# Designing a minibinder for a Parcubacteria phosphatase domain

The target is a phosphotyrosine protein phosphatase I domain-containing protein from the Parcubacteria group.

Target sequence: MKILFVCEGNINRSQMASTLFKALVPEAEVLSAGVYADHPGEFLSAVSEGSIAAMKELGFDMSSNIITQLTREMVEAADKVILVGSVPGGSIPEYLKNSVKLETWDVPDPGYGQISIEAARDMILKDVKQLAEKLK

Starting binder: SDDDDDEDDGGGGPAGRLAARQAFKALSMQLRKDLPGMLEMLKSFNRRQLRYVVRKYENILKYAEDPKERAAYKQAVAVAKKILN

None of these binders was made or assayed, so every structure and binding effect described is a prediction.

## Mutant 1

The starting binder, the first template, received R to K at position 21, K to F at 25, Y to R at 63 and A to E at 71. In its first helix, R21 had formed a salt bridge with target E49, hydrogen-bonded to the G111 backbone and leaned on Y112, while K25 lay against target P88 and Y112. Binder Y63, in the third helix, had rested on target Y36 and Q69; A71 had no lasting partner.

The mutant outperformed the start in silico and became the template. F25 added target Q114 to its neighbors, K21 kept only Y112, R63 preserved the old packing and E71 stayed free. Binder K56 gained a salt bridge to target E8 and binder E65 met target P93, while binder L18 and Q22 loosened from target Y112. A ring may suit the proline and tyrosine surface at position 25, but the mutations were not separated here.

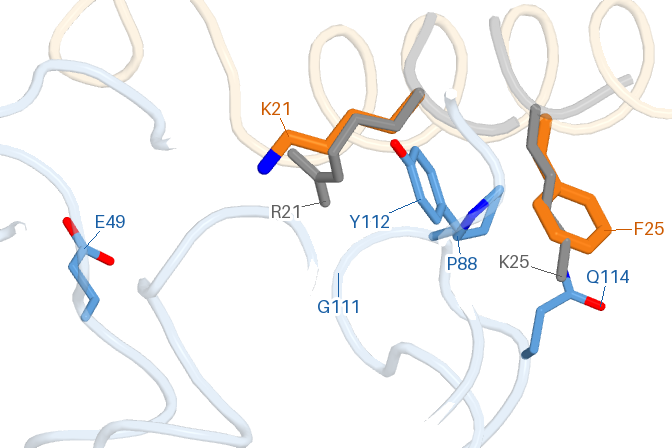
K to F at 25 and R to K at 21 near target E49, P88, G111, Y112 and Q114, with old side chains gray, new ones orange and target residues blue. In every panel, a dashed line is a polar contact in that particular model; the discussion ignores those that don't recur across predictions.

## Mutant 2

The mutation was R to L at position 63, where the arginine had spanned target Y36 and Q69. The predicted effect was negative. L63 touched only Y36, and binder K56 lost its salt bridge to target E8. Leucine was probably too short to cover both neighbors.

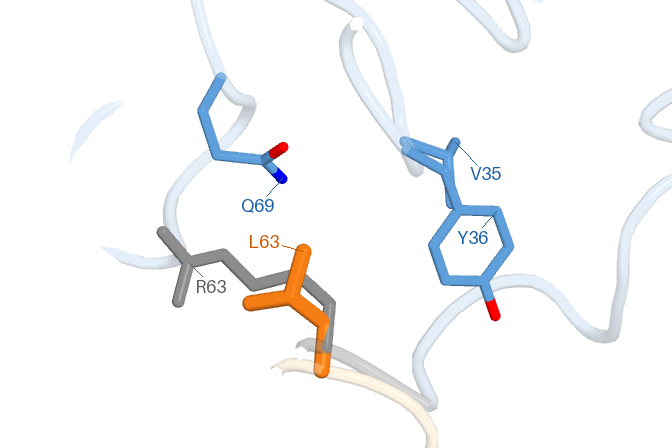
R to L at 63 beside target V35, Y36 and Q69.

## Mutant 3

D to E at position 9 altered a residue in the binder's N-terminal loop that had no persistent hold on the target. The predicted effect was neutral, and the template stayed. E9 was equally unattached, so an extra methylene with the same charge presumably mattered little.

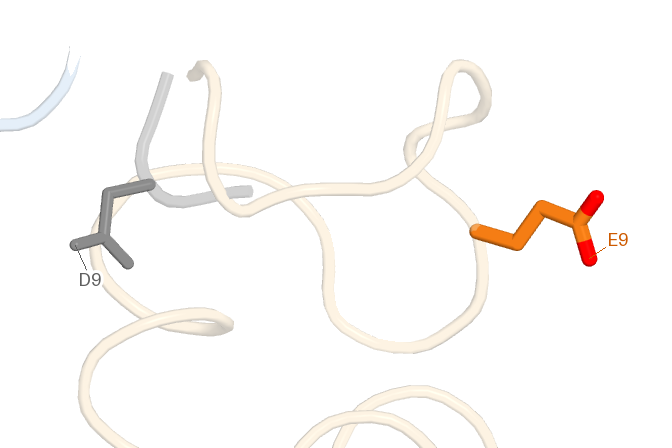
D to E at 9, with the old binder overlaid on the new pose and no target residue near enough to draw.

## Mutant 4

This mutant combined D to F at position 9, S to D at 28, N to S at 59 and A to R at 64. Binder D9 had been free, S28 had grazed target P88, N59 had hydrogen-bonded to the target's A37 backbone, and A64 had brushed target Y36.

It underperformed badly in silico, and no reliable complex emerged. Serine may have fallen short of A37, or the new charges may have been poorly accommodated, but no single cause could be assigned.

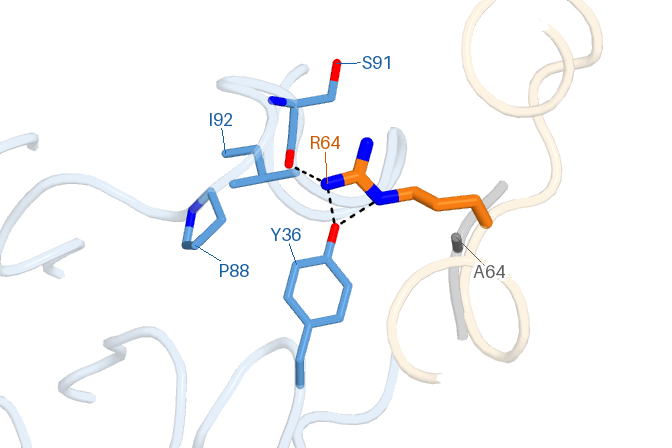
A to R at 64 among target Y36, P88, S91 and I92.

## Mutant 5

The mutations were D to N at position 8, F to G at 24, F to Y at 25 and R to T at 63. Binder D8 had been unengaged. F24 had covered target G89 and Y112, F25 target P88, Y112 and Q114, and R63 target Y36 and Q69.

The predicted effect was strongly negative, leaving the binder's placement uncertain. Glycine at 24 was a plausible contributor, since it removes the ring and tends to destabilize helices, though the shorter T63 could also have mattered.

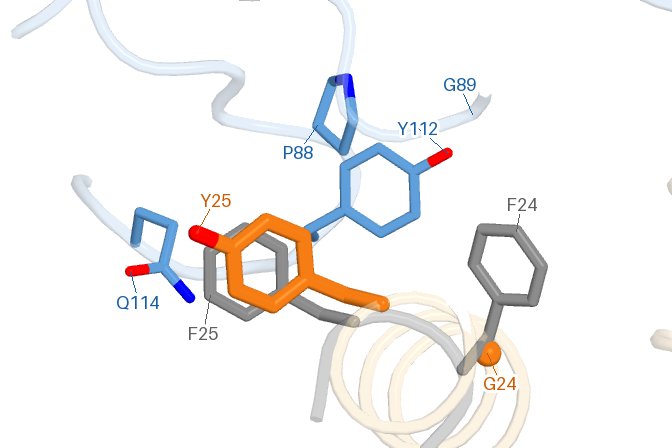
F to Y at 25 and F to G at 24 near target P88, G89, Y112 and Q114.

## Mutant 6

F to V at position 24 and F to L at 25 came with E to K at both 65 and 69. The binder's phenylalanines had flanked target Y112. Binder E65 had touched target P93 and hydrogen-bonded to the E94 backbone, while E69, in the fourth helix, had hydrogen-bonded to the backbone and side chain of target S91.

This mutant fell far below the template in silico and could not be placed with confidence. Smaller hydrophobes offer less surface, and lysine cannot accept hydrogen bonds as glutamate does; either change might have been responsible.

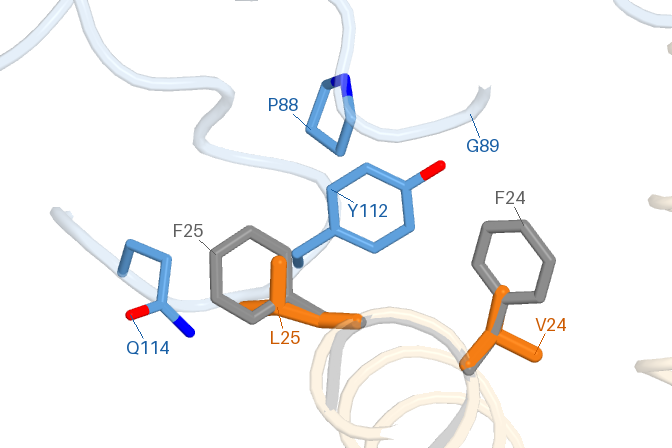
F to L at 25 and F to V at 24, overlaid on the template's pose, near target P88, G89, Y112 and Q114.

## Mutant 7

Here the mutations were L to I at position 18, Q to N at 22, Y to H at 52 and E to L at 65. Binder L18, Q22 and Y52 had only skimmed the target around Y112, whereas E65 had engaged target P93 and the E94 backbone.

A large negative effect was predicted, with no dependable binding mode. Leucine's side chain cannot make the hydrogen bond at 65, and isoleucine and asparagine favor helices less than the residues they replaced. Both explanations remained untested.

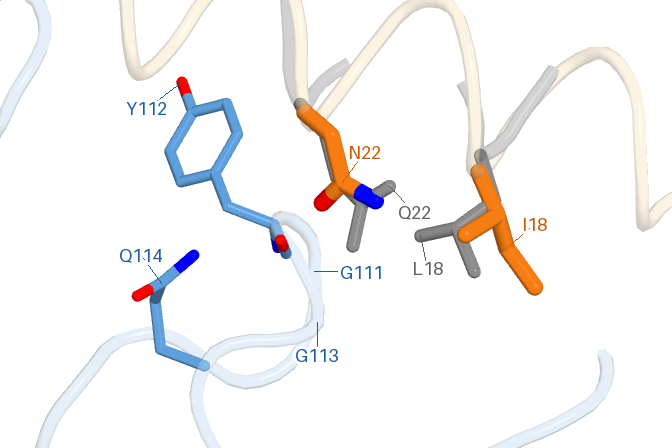
L to I at 18 and Q to N at 22, overlaid on the template's pose, near target G111, Y112, G113 and Q114.

## Mutant 8

F to Y at position 25 added a hydroxyl to the binder ring lying against target P88, Y112 and Q114. The mutant performed about as well as the template in silico and was not adopted. Y25 kept that packing and hydrogen-bonded to Q114, suggesting that the ring mattered more than the added bond.

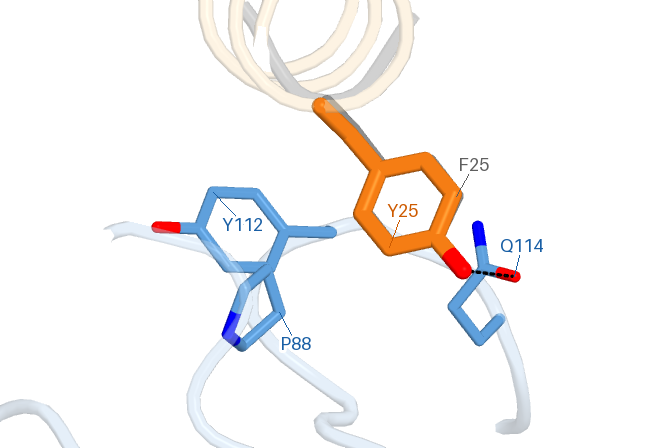
F to Y at 25 against target P88, Y112 and Q114.

## Mutant 9

F to N at position 25 put a small amide in place of the same ring, the partner of target P88, Y112 and Q114. The predicted effect was sharply negative. N25 reached only Y112, and the salt bridge from binder K56 to target E8 disappeared. This patch apparently needed a larger, less polar side chain.

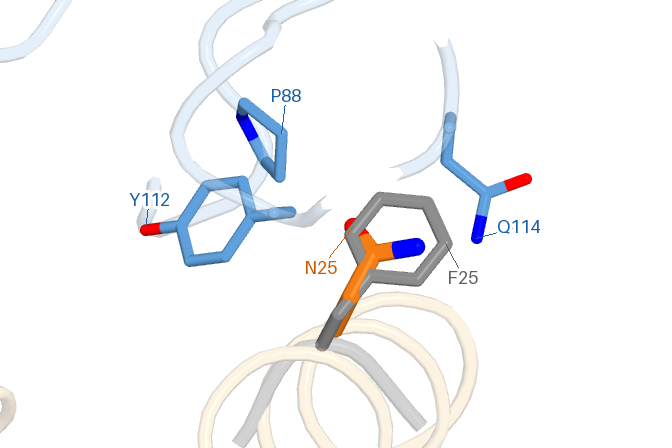
F to N at 25 near target P88, Y112 and Q114.

## Mutant 10

The mutation was Y to Q at position 73, in the binder's fourth helix, where tyrosine had hydrogen-bonded to the target's G89 backbone. The mutant outperformed the template in silico and replaced it. Q73 made the same bond, so the contacts did not explain the gain. A slimmer, flexible donor may have fitted more easily beside the target's glycine-rich loop.

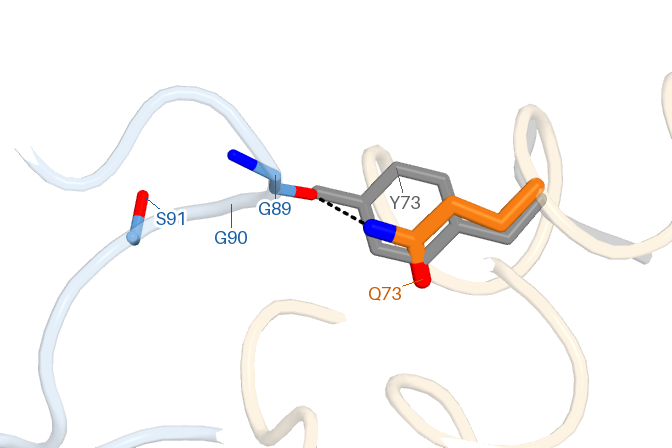
Y to Q at 73 beside target G89, G90 and S91.

## Mutant 11

This mutant carried S to N at position 1, F to Y at 25, K to E at 68 and E to A at 71. Binder S1 had lightly touched target H39 and V47, and F25 had covered target P88, Y112 and Q114. K68 and E71 had no regular partners.

The predicted effect was negligible, and the template was retained. Y25 kept the ring's packing, N1 grazed H39, and E68 and A71 remained free. Binder M29 gained contact with target P88, while binder S28 and E65 lost hydrogen bonds to the target's P88 and E94 backbones. These shifts may have been minor or may have canceled.

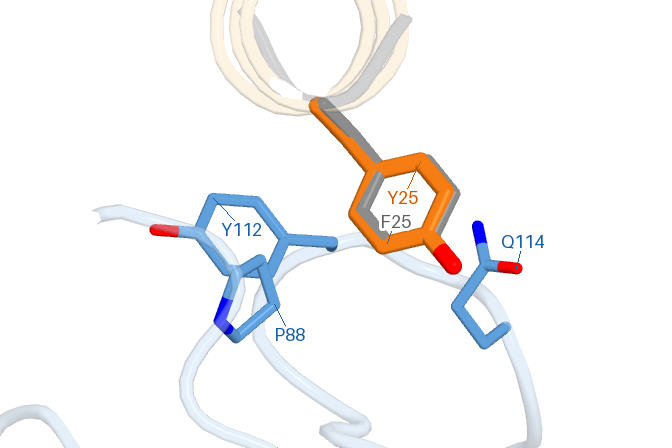
F to Y at 25 with target P88, Y112 and Q114.

## Mutant 12

K to R at position 21 and R to Y at 63 restored starting residues, alongside G to A at 37 and A to L at 64. Binder K21 had by now paired with target E49 as well as touching Y112, and R63 had rested on target Y36 and Q69. G37, in the second helix, had no target partner, and A64 had skimmed target Y36.

The predicted effect was positive, making this the new template. R21 kept lysine's contacts and regained the hydrogen bond to target G111, Y63 covered Y36 and Q69, and L64 reached target G90. Binder R17 settled against target E49 and binder R55 paired with target D38, although binder S28 lost its bond to target P88. Arginine's extra donors, leucine's bulk or helix stabilization by the non-contacting binder A37 could each have helped.

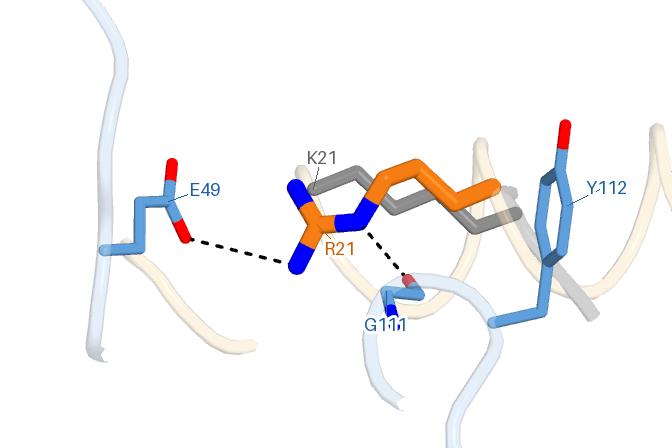
K to R at 21 with target E49, G111 and Y112.

## Mutant 13

The mutations were L to I at position 18, Q to I at 22, F to H at 24 and N to D at 59. Binder L18 and Q22 had brushed target G111 to G113, F24 had lain against target G89 and Y112, and N59 had bonded to the target's A37 backbone.

The mutant underperformed by a wide margin in silico. I22 nestled against target Y112 and G113, H24 hydrogen-bonded to Y112 but left G89, and I18 and D59 made no lasting contact. Binder K56 gained a bond to the target's Y36 backbone. Aspartate lacks asparagine's donor group and sat near acidic target D38, a possible liability, as was the more polar ring at 24.

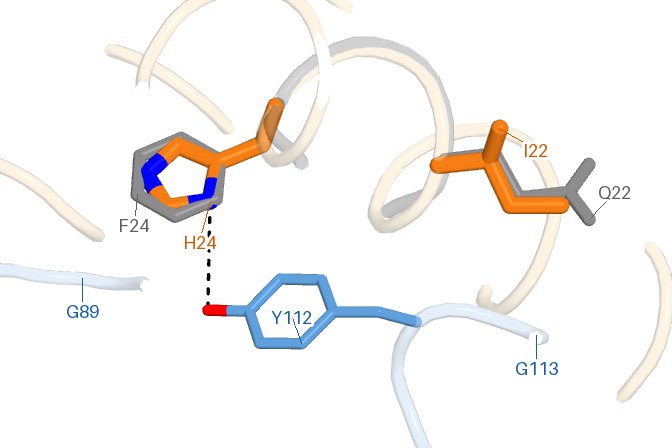
F to H at 24 and Q to I at 22 near target G89, Y112 and G113.

## Mutant 14

F to K at position 25 exchanged the ring touching target P88, Y112 and Q114 for the starting lysine. The predicted effect was negative. K25 still lay along P88 and Y112 and hydrogen-bonded to Q114. Binder L18 and Q22 re-engaged target Y112, binder R17 let go of target E49, and binder L64 shifted from target G90 to Y36. Lysine's long chain seemed a partial substitute for a ring, consistent with a milder loss than asparagine's.

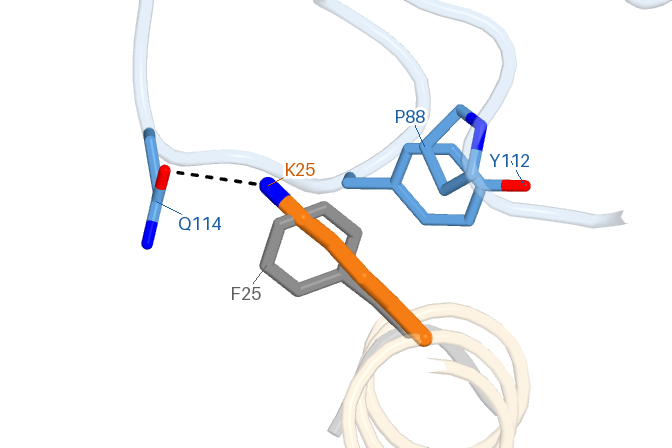
F to K at 25 beside target P88, Y112 and Q114.

## Mutant 15

R to K at position 21 was joined by I to V at 60, Y to E at 63 and E to H at 69. Binder R21 had engaged target E49, G111 and Y112; I60, target Y36 and G89; Y63, target Y36 and Q69; and E69, target S91.

In silico it underperformed severely, without a trustworthy pose. Earlier templates had tolerated K21, so reduced packing around Y36 or disrupted bonding to S91 seemed likelier causes.

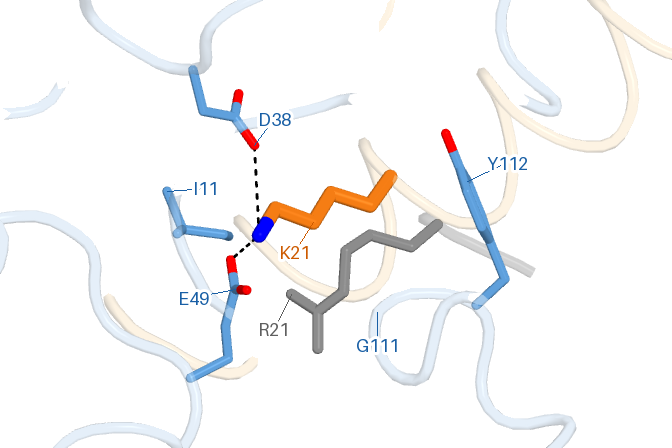
R to K at 21 near target I11, D38, E49, G111 and Y112.

## Mutant 16

E to D at position 69 shortened the binder side chain that had touched target S91 and hydrogen-bonded to its backbone and hydroxyl. The predicted effect was strongly negative, and the complex was no longer modelled with confidence. Because the charge was unchanged, reach was probably critical, although aspartate's weaker helix preference may have contributed.

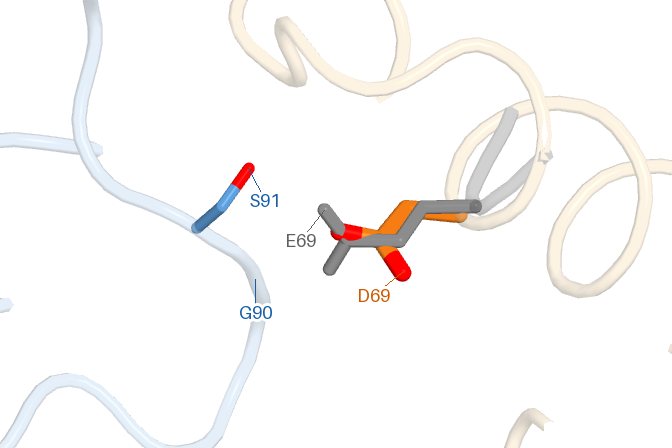
E to D at 69, overlaid on the template's pose, beside target G90 and S91.

## Mutant 17

The mutations were Q to I at position 22, M to W at 29, I to K at 60 and E to N at 69. Binder Q22 had grazed target Y112 and G113, M29 had rested on target P88, I60 had met target Y36 and G89, and E69 had held target S91.

The mutant underperformed heavily in silico, with no credible docking arrangement. N69 shared aspartate's short reach, K60 brought charge into a hydrophobic contact, and W29 added bulk; their effects could not be separated.

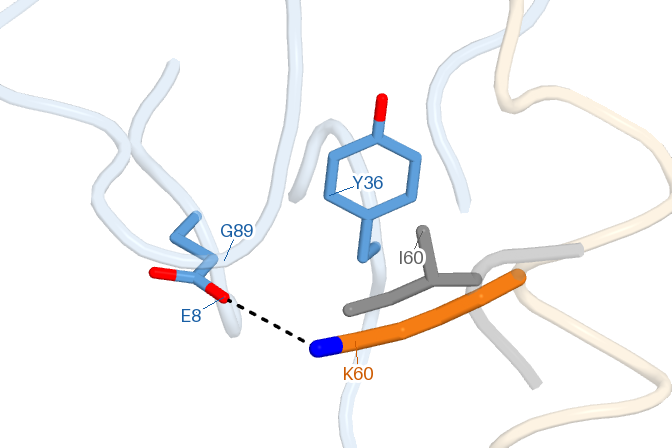
I to K at 60 near target E8, Y36 and G89.

## What the predictions favor

Mutant 12 was the best design overall and far outperformed the start in silico, with a confidently predicted interface. It differed from the start by F25, A37, L64, E71 and Q73.

Final binder: SDDDDDEDDGGGGPAGRLAARQAFFALSMQLRKDLPAMLEMLKSFNRRQLRYVVRKYENILKYLEDPKEREAQKQAVAVAKKILN

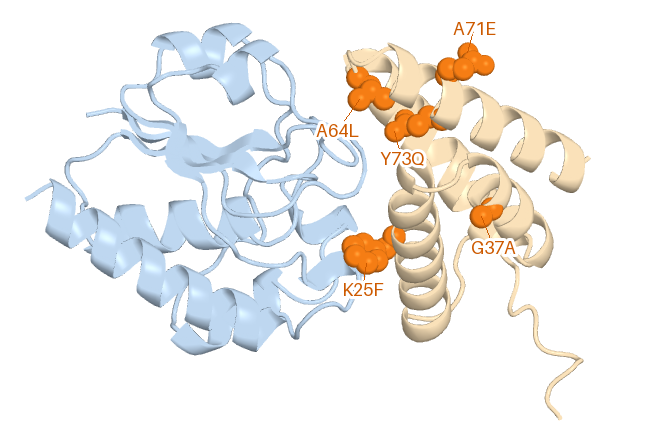
The final complex, with the target pale blue, the binder pale orange and side chains that differ from the start as orange spheres.

Single mutations gave the firmest guidance. The predictions favored F or Y at binder position 25, over target P88, Y112 and Q114; glutamate at 69, reaching target S91; and glutamine over tyrosine at 73, bonding to the target's G89 backbone. Position 63 appeared to need a long side chain, R or Y, covering target Y36 and Q69.

Support for the rest came from modelled contacts and combined mutations. Binder R17 and R21 met acidic target E49, and binder R55 met target D38. Binder F24, M29, I60 and L64 supplied hydrophobic cover around target Y112, Y36 and P88 to G90, while binder N59 and E65 bonded to the target backbone at A37 and E94.

The predictions argued against N or K at binder position 25, L at 63 and even the conservative D at 69. Every mutant that replaced binder F24 or I60 also fared far worse, though always with other changes. Overall, they favored side chains with enough surface and reach to meet the target's loops, while an added hydrogen bond alone brought no clear predicted gain.